Designing a nanobody against a YbjN domain

A binder at this site has to meet two kinds of chemistry at once. The target, a YbjN domain-containing protein from Lachnospiraceae, presents a largely hydrophobic patch beside a strand rich in charged side chains. Nonpolar surface gains from being covered, whereas polar groups that give up water need new partners.

Target sequence: MFTRKEDRLLKTLNDFYDYVTSQGIDKNAIYEETGEGFAVVSFPERGEKDCIYNIAIVFYENDNDVEIYVRKPIKDFDELTLLRKLNSLNCEYTDVTFLVDENMLTVKSHLLSQGKLENVLIKMVSDVQLAQTEFIKI

Starting nanobody: QVQLVESGGGLVQAGGSLRLSCAASGISFGSVDAAWYRQDPGKQRALVARIGMFGTTYYDDSVKGRFTISRDNAKNTVHLQMNSLKPEDTAVYYCNAFDYDEEQDYWGQGTQVTVSS

Co-folded model of the target and the binder:
Amino acid sequence: MFTRKEDRLLKTLNDFYDYVTSQGIDKNAIYEETGEGFAVVSFPERGEKDCIYNIAIVFYENDNDVEIYVRKPIKDFDELTLLRKLNSLNCEYTDVTFLVDENMLTVKSHLLSQGKLENVLIKMVSDVQLAQTEFIKI
Amino acid sequence: QVQLVESGGGLVQAGGSLRLSCAASGISFGSVDAAWYRQDPGKQRALVARIGMFGTTYYDDSVKGRFTISRDNAKNTVHLQMNSLKPEDTAVYYCNAFDYDEEQDYWGQGTQVTVSS
């Protein structure tokens, strides 16, 4: 479905794929979707107890910011208990948002990358590690 | 055919160091998560450390600060640097790769680590 575009407008997204190539990461393990004014890349990562997280990075056309989503399925939960826990986490951590939507636990962040891929990767790794640390407790 | 081959195990005195290596063929570490597990006699394999495609790491609490997992996709290898070794680190260590497309774990044959007092 996705087509290769040599004239991609997003410098940070182009830098992302250059990084992927430079690190020997298989581009076929990365899914891309494009929309008006943005592109999303997503890929899986295995976490604790063999659960599988979906990590998505939204690159915006202005090339100044990204959104990062780290999501894992959840089922068989008490809604009130879960929402109270997520609220407590949101009081503790100021640079991410914890949420649940359609049975997906999510760490969401918005980052002013200033067109620098390094900042995106550092935040993404931090968000994944945070999700793995806190979601295992739920 | 996927094959994972561990090396670097052996006998070491407490407080010493070992570096485990895992070489893969038939699968690229660039497309998978890689991990080290340990197995004690009569017990199930337990996760020691995992590293994702983009370098996200996870460590069992008992090894945090002492062990470091790393990957070298150019050589198609994964490593576990084991420092400040303790007798309780004695176990067979297994390299693991998880293929998301096949939803399949692949395992090496294991390498023995023995830490003497």
């Amino acid at each position: 479905m996705f087509t290769r575009k040599e004239d991609r407008l997003l410098k940070t997204l182009n830098d992302f794929y250059d990084y992927v190539t430079s690190q020997g990461i298989d581009k076929n393990a990365i899914y891309e979707e494009t929309g008006e004014g943005f592109a999303v890349v997503s890929f899986p990562e295995r976490g604790e107890k063999d659960c599988i997280y979906n990590i998505a990075i939204v690159f915006y056309e202005n090339d100044n910011d990204v959104e990062i989503y780290v999501r894992k399925p959840i089922k068989d939960f008490d809604e009130l208990t879960l929402l109270r826990k997520l609220n407590s986490l949101n009081c503790e951590y100021t640079d991410v948002t914890f949420l649940v939507d359609e049975n997906m636990l999510t760490v969401k962040s918005h980052l002013l990358s200033q067109g620098k891929l390094e900042n995106v990767l550092i935040k993404m790794v931090s968000d994944v590690q945070l999700a793995q640390t806190e979601f295992i407790k739920i | 055919q996927v094959q994972l081959v561990e090396s670097g195990g052996g006998l070491v005195q407490a407080g010493g160091s070992l570096r485990l290596s895992c070489a893969a063929s038939g699968i690229s570490f660039g497309s998978v998560d890689a991990a080290w597990y340990r197995q004690d006699p009569g017990k199930q394999r337990a996760l020691v450390a995992r590293i994702g495609m983009f370098g996200t790491t996870y460590y069992d609490d008992s090894v945090k600060g002492r062990f470091t997992i790393s990957r070298d996709n150019a050589k198609n290898t994964v490593h576990l640097q084991m420092n400040s070794l303790k007798p309780e680190d004695t176990a067979v260590y297994y390299c693991n790769a998880f293929d998301y497309d096949e939803e399949q774990d692949y395992w090496g044959q294991g390498t023995q680590v023995t830490v003497s007092s």

All structures and binding outcomes here are computer predictions, not measurements. Residues are numbered sequentially along each chain, without an antibody numbering scheme.

The target's patch includes Phe16, Tyr19, Val20, Ile25, Phe43 and Met124. Its charged stretch runs from Glu45 to Asp50, and a loop carrying Asp26 borders the patch. Each candidate is made from, and compared with, the incumbent, the best design so far.

1. The first candidate combines Gly30Tyr in CDR1 with Arg50Gln and Thr57Gln in CDR2. There is reason to expect much weaker binding. In the incumbent, Gly30 makes a backbone hydrogen bond to target Asp26, Arg50 forms a salt bridge with target Asp50, and Thr57 hydrogen-bonds to target Gln129. Glutamine cannot supply arginine's charge, but the candidate has no reliable placement on the target, and the three effects cannot be separated.

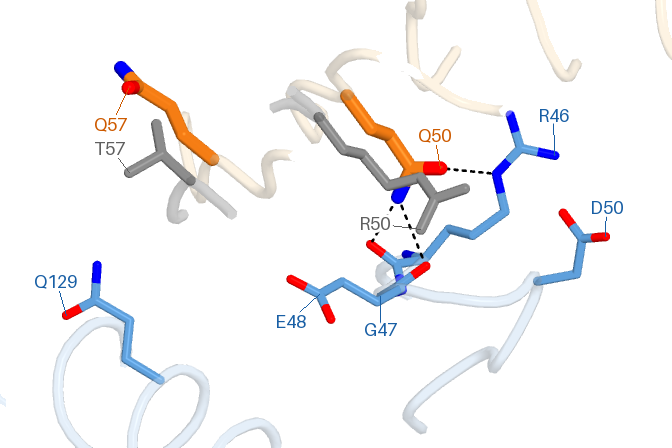
Arg50Gln and Thr57Gln with target Arg46, Gly47, Glu48, Asp50 and Gln129; old side chains are gray, new ones orange and target residues blue. Here and below, any dashes link polar atoms that lie close in one sampled model; the description keeps to bonds found in a majority of the models.

2. Within CDR2, Phe54Ile is predicted to leave affinity about the same. The phenylalanine ring lies against the hydrophobic patch. The smaller isoleucine keeps target Phe43 and Met124 and hydrogen-bonds through its backbone to target Tyr19. The binder shifts, losing CDR1's contacts with target Asp26 while gaining others along the charged strand, which may compensate. The incumbent stays.

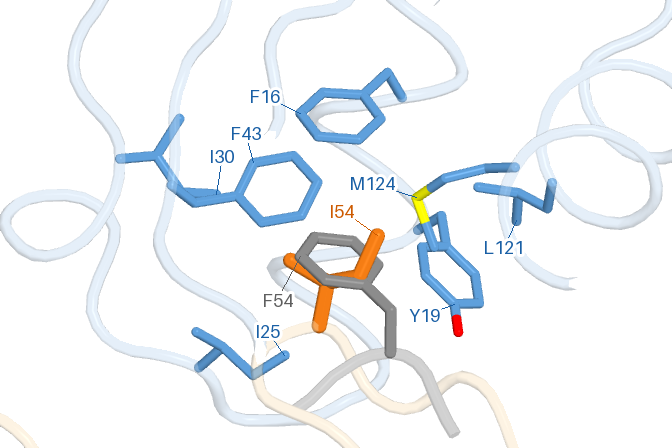
Phe54Ile with target Phe16, Tyr19, Ile25, Ile30, Phe43, Leu121 and Met124.

3. For Gly30Lys, the computed consequence for complex formation is a large loss. Lysine might seem a natural partner for target Asp26, yet it rests against target Gly24 and the backbone hydrogen bond disappears. Binder Asn73, in the framework, loses its own contact with that glycine. A side chain here may crowd the target loop.

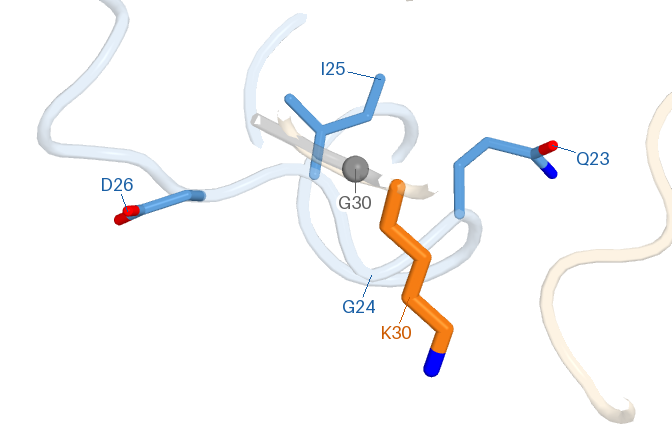
Gly30Lys with target Gln23, Gly24, Ile25 and Asp26.

4. Together, Asp33Lys in CDR1, Phe54Ile and Tyr100Trp in CDR3 are expected to weaken binding greatly. Asp33 and Tyr100 each hydrogen-bond to the backbone of target Arg46, and neither replacement does. Lys33 only grazes the strand, while Trp100 keeps target Pro44 and Ile52 but loses Glu45 and Arg46. Ile54 covers less of the patch. Since it is tolerated alone, suspicion falls on the other two or on the combination.

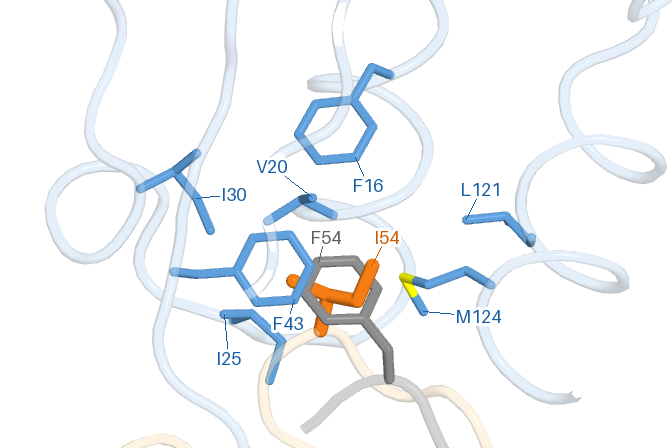
Phe54Ile with target Phe16, Val20, Ile25, Ile30, Phe43, Leu121 and Met124.

5. In CDR2, Met53Glu sharply decreases predicted affinity. Methionine lies against target Ala29 and Phe43, whereas glutamate touches target Ile25, and binder Gly30 loses its hydrogen bond. A carboxylate is costly to strip of water, and these nonpolar neighbors offer it no partner, which is a plausible cause.

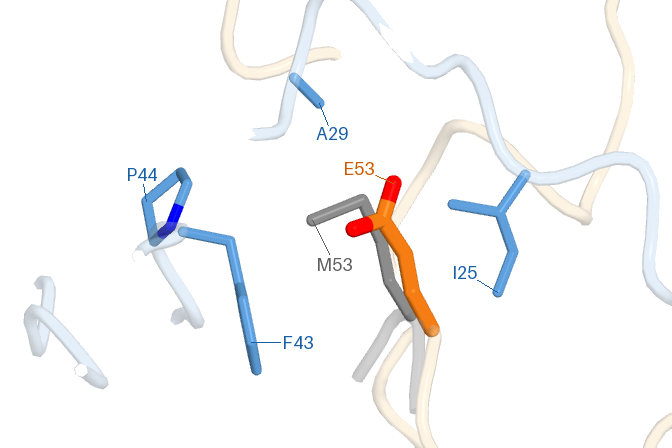
Met53Glu with target Ile25, Ala29, Phe43 and Pro44.

6. Asp33His, Phe54Met and Thr56Lys together bring a large predicted loss. The candidate has no dependable docked structure, so we know only what is put at risk: Asp33's hydrogen bond, the ring on the hydrophobic patch, and CDR2 Thr56, which hydrogen-bonds to target Glu45 and touches target Val128 and Gln129. No single substitution can be blamed.

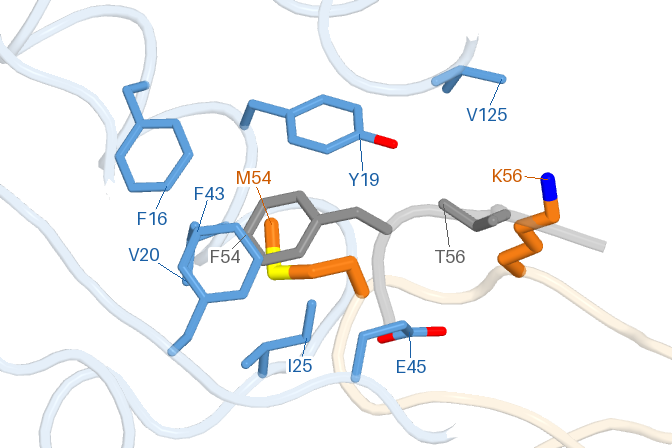
Phe54Met and Thr56Lys with target Phe16, Tyr19, Val20, Ile25, Phe43, Glu45 and Val125.

7. There is reason to expect that Gly52Asp, in CDR2, makes binding much weaker. The glycine only brushes target Glu45, and the candidate cannot be placed with confidence. Aspartate would add bulk and negative charge beside that glutamate, and could also disturb the shape of CDR2. A residue with little contact can still matter.

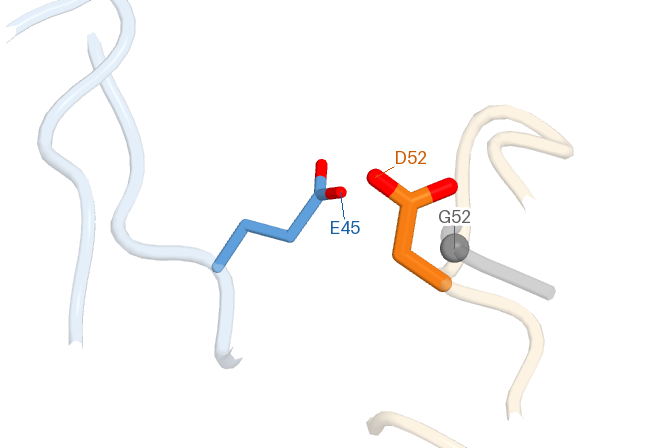
Gly52Asp with target Glu45.

8. The combination of Gly30Ile, Gly52Val and, in CDR3, Phe98Tyr is predicted to decrease affinity greatly. No trustworthy complex emerges. In the incumbent, Phe98 lies against target Arg46 and Ile52, and the glycines sit by target Asp26 and Glu45. Beta-branched residues restrict the backbone far more than glycine does, so either loop might be strained, though no substitution is isolated here.

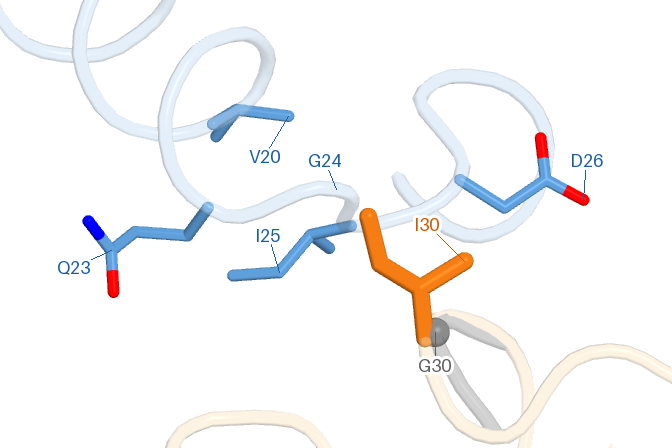
Gly30Ile, laid onto the incumbent's pose, with target Val20, Gln23, Gly24, Ile25 and Asp26.

9. For Gly30Arg, Gly52Val and Asp105Gly, the computed consequence is a large loss, with the binding geometry unresolved. Both glycines again acquire side chains, and CDR3 gives up the carboxylate that forms a salt bridge with target Arg46. The value of that bridge cannot be read from a triple substitution.

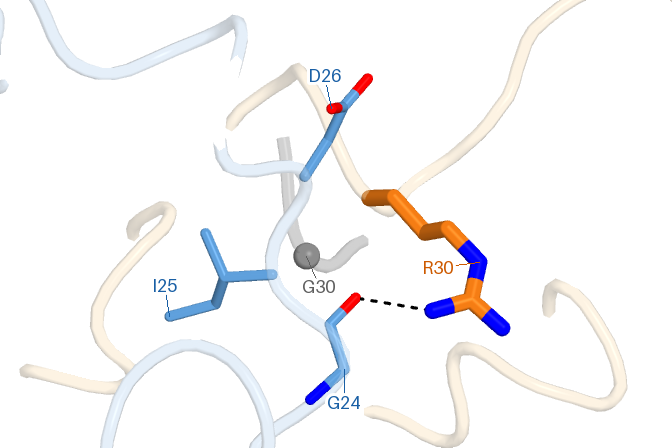
Gly30Arg with target Gly24, Ile25 and Asp26.

10. Gly30Leu alone is expected to make binding much weaker. Like lysine, leucine trades the backbone hydrogen bond with target Asp26 for contact with target Gly24, which binder Asn73 no longer touches. A charged and a nonpolar side chain behave alike, pointing to room or backbone shape as the constraint.

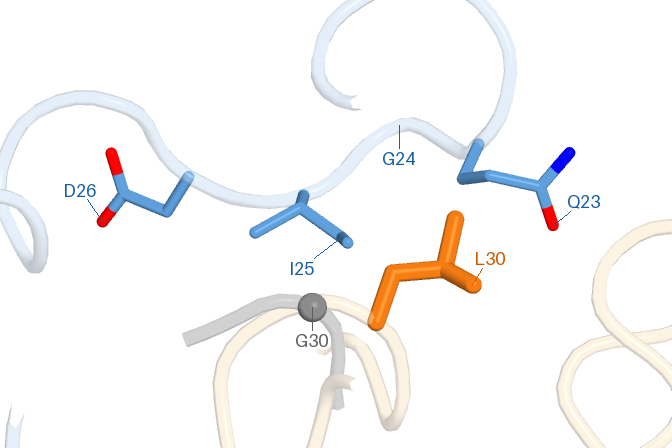
Gly30Leu with target Gln23, Gly24, Ile25 and Asp26.

11. Together, Gly30Tyr, Asp33Gly and Gly52Glu decrease predicted affinity, plainly but not drastically. Tyr30 skims the target loop without glycine's hydrogen bond, and Gly33 makes no lasting contact. Glu52 lies against target Glu45 and Arg46, while binder Thr56 loses packing against target Glu45 and Val128. New contacts, including a hydrogen bond from framework Tyr37 to target Asp50, may cushion the loss, but they do not clearly explain why it is milder than with lysine or leucine alone at position 30.

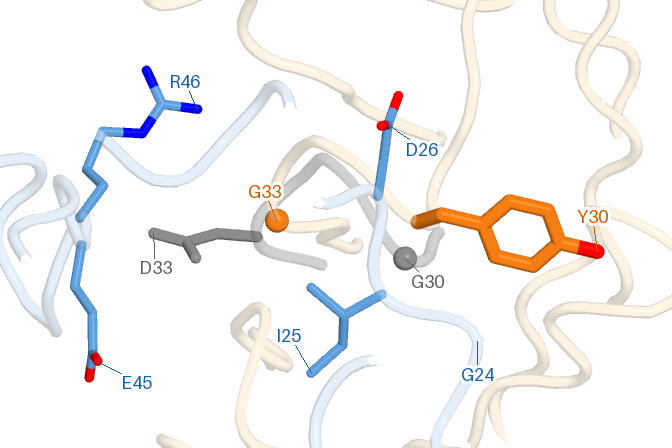
Gly30Tyr and Asp33Gly with target Gly24, Ile25, Asp26, Glu45 and Arg46.

12. For Met53Leu, the predicted consequence is a clear gain. Leucine gives up methionine's packing against target Ala29 and Phe43, making only light contact with target Ile25 and Ala29. Binder Arg50 and Asn96 gain hydrogen bonds to target Arg46, although Arg50 loses its salt bridge. Leucine's own contacts do not explain the gain; perhaps a compact side chain, uncharged unlike glutamate, lets the neighbors settle better. This candidate becomes the incumbent.

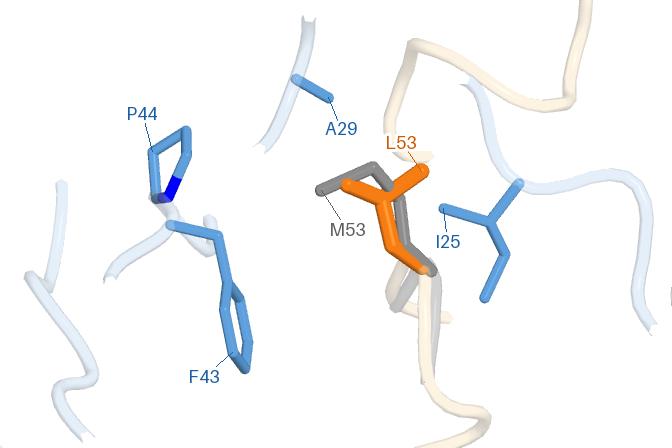
Met53Leu with target Ile25, Ala29, Phe43 and Pro44.

13. There is reason to expect that Phe54Leu makes binding weaker. Leucine retains target Phe16, Tyr19, Ile25, Phe43 and Met124 but loses Val20. It may fill the patch less completely than the ring. Size cannot be the whole story, since the equally small isoleucine is tolerated in the starting design, albeit with a shifted pose.

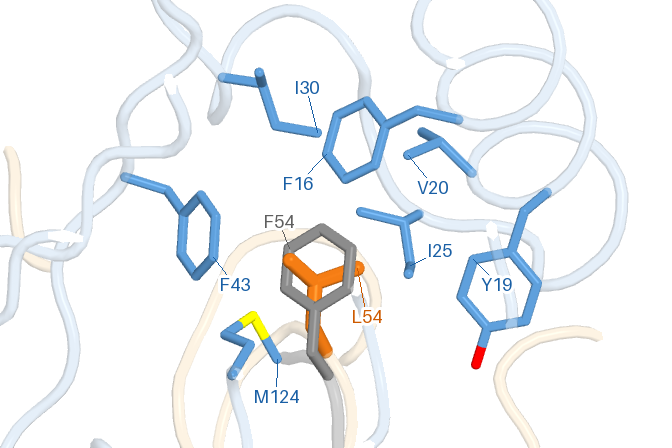
Phe54Leu with target Phe16, Tyr19, Val20, Ile25, Ile30, Phe43 and Met124.

14. Within CDR1, Gly30Phe is predicted to lower affinity steeply. A bulky ring replaces the glycine that bonds to target Asp26, and no credible bound arrangement is found. Three different single substitutions now suggest that this position needs glycine's small size or flexibility. The hydrogen bond alone is an incomplete explanation, because candidate 2 loses it at no net cost.

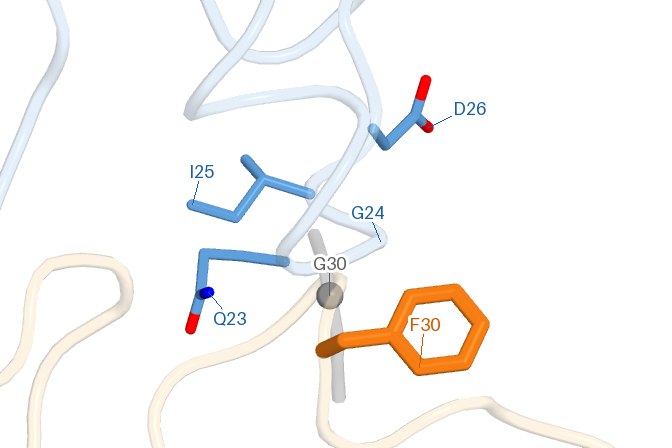
Gly30Phe with target Gln23, Gly24, Ile25 and Asp26.

15. Phe98Tyr makes essentially no difference to computed complex formation. The ring stays against target Arg46 and loses target Ile52, while binder Asp33 and Tyr100 gain packing against the same arginine. Either aromatic ring can lie along an arginine side chain, and the added hydroxyl finds no target partner. The incumbent is retained.

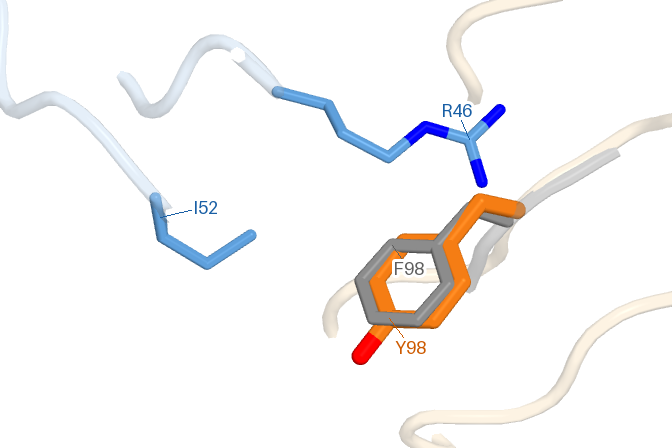
Phe98Tyr with target Arg46 and Ile52.

16. Gly30Ala, Asp33Pro and Asp105Pro together are expected to weaken binding greatly, and the candidate's position on the target is uncertain. The prolines remove a hydrogen bond and a salt bridge to target Arg46 and may distort their loops. We therefore cannot tell whether alanine alone would fit at position 30.

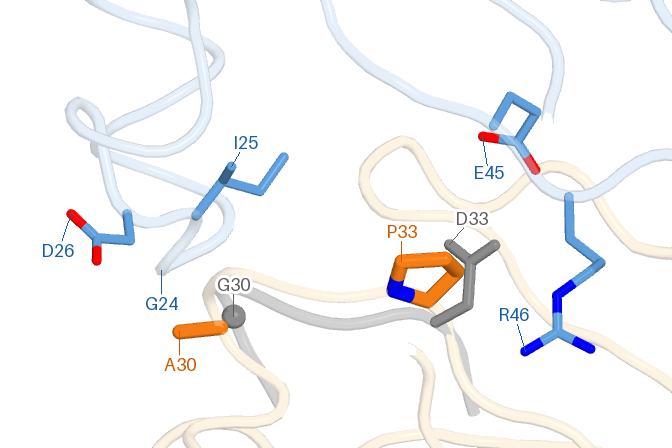
Gly30Ala and Asp33Pro with target Gly24, Ile25, Asp26, Glu45 and Arg46.

17. Combining Ser31Ala in CDR1, Tyr58Leu in CDR2 and Phe98Tyr increases predicted affinity. Ala31 touches target Asp26 as serine does. Where Tyr58 only just reaches target Gln132, Leu58 rests against target Gly47, and Tyr98 stays on target Arg46. Binder Arg50 exchanges some strand contacts for its former salt bridge with target Asp50, and binder Tyr37 also hydrogen-bonds to that aspartate. Phe98Tyr is neutral alone, so the gain probably involves one or both of the others. All three pass into the new incumbent.

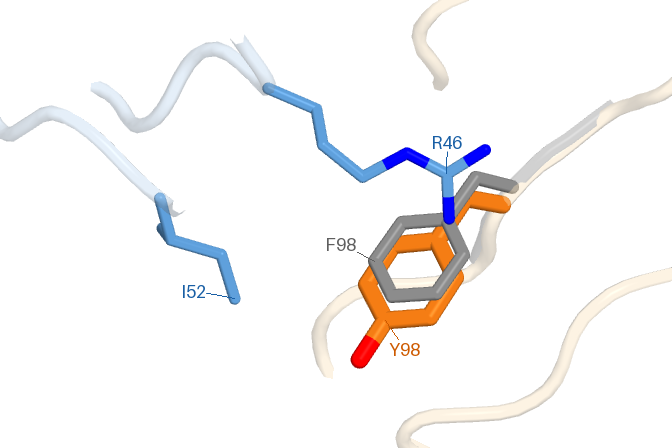
Phe98Tyr with target Arg46 and Ile52.

18. For Tyr100His, the computed consequence is a clear gain. Histidine keeps tyrosine's packing against target Pro44, Glu45, Arg46 and Ile52, but not its hydrogen bond to the Arg46 backbone. A smaller polar ring may suit this charged surface, although the contacts themselves do not account for the improvement. The substitution is kept.

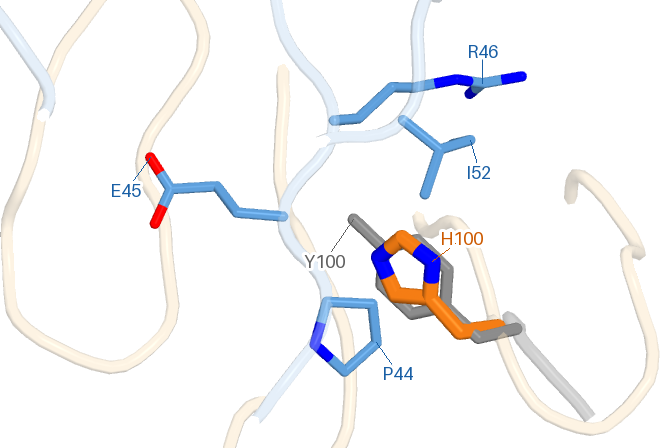
Tyr100His with target Pro44, Glu45, Arg46 and Ile52.

Candidate 18 is the best design overall. It carries Ser31Ala, Met53Leu, Tyr58Leu, Phe98Tyr and Tyr100His, has a confidently modelled interface, and is predicted to bind far better than the starting nanobody.

Final sequence: QVQLVESGGGLVQAGGSLRLSCAASGISFGAVDAAWYRQDPGKQRALVARIGLFGTTLYDDSVKGRFTISRDNAKNTVHLQMNSLKPEDTAVYYCNAYDHDEEQDYWGQGTQVTVSS

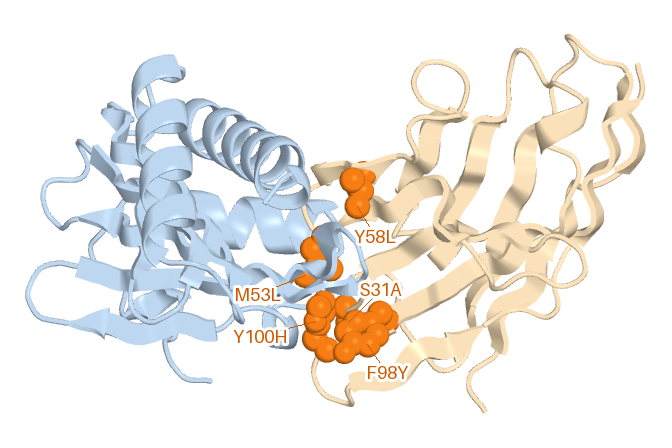
The whole final complex, with the target pale blue, the binder pale orange and side chains that differ from the start as orange spheres.

What, then, does this target want? On its hydrophobic patch, the predictions favor a large nonpolar side chain at binder position 54, with phenylalanine ahead of leucine and isoleucine a workable alternative in the starting design. Beside it, position 53 does best with leucine. At the target's Asp26 loop they favor glycine at binder position 30, and alanine is acceptable at 31.

Along the charged strand, the favored design surrounds target Arg46 with a hydrogen bond from Asp33, a salt bridge from Asp105 and rings at 98 and 100. Phenylalanine or tyrosine serves at 98, and histidine is preferred to tyrosine at 100. Binder Arg50 and Tyr37 pair with target Asp50, binder Thr56 and Thr57 hydrogen-bond to target Glu45 and Gln129, and binder Leu58 lies against target Gly47, Glu48 and Gln132. Apart from the two ring positions, none of these is tested singly, so their individual worth remains uncertain.

The predictions argue against large side chains at binder position 30, aspartate in place of Gly52 and glutamate at 53. They favor modest changes of size and shape around a preserved set of hydrophobic and polar contacts.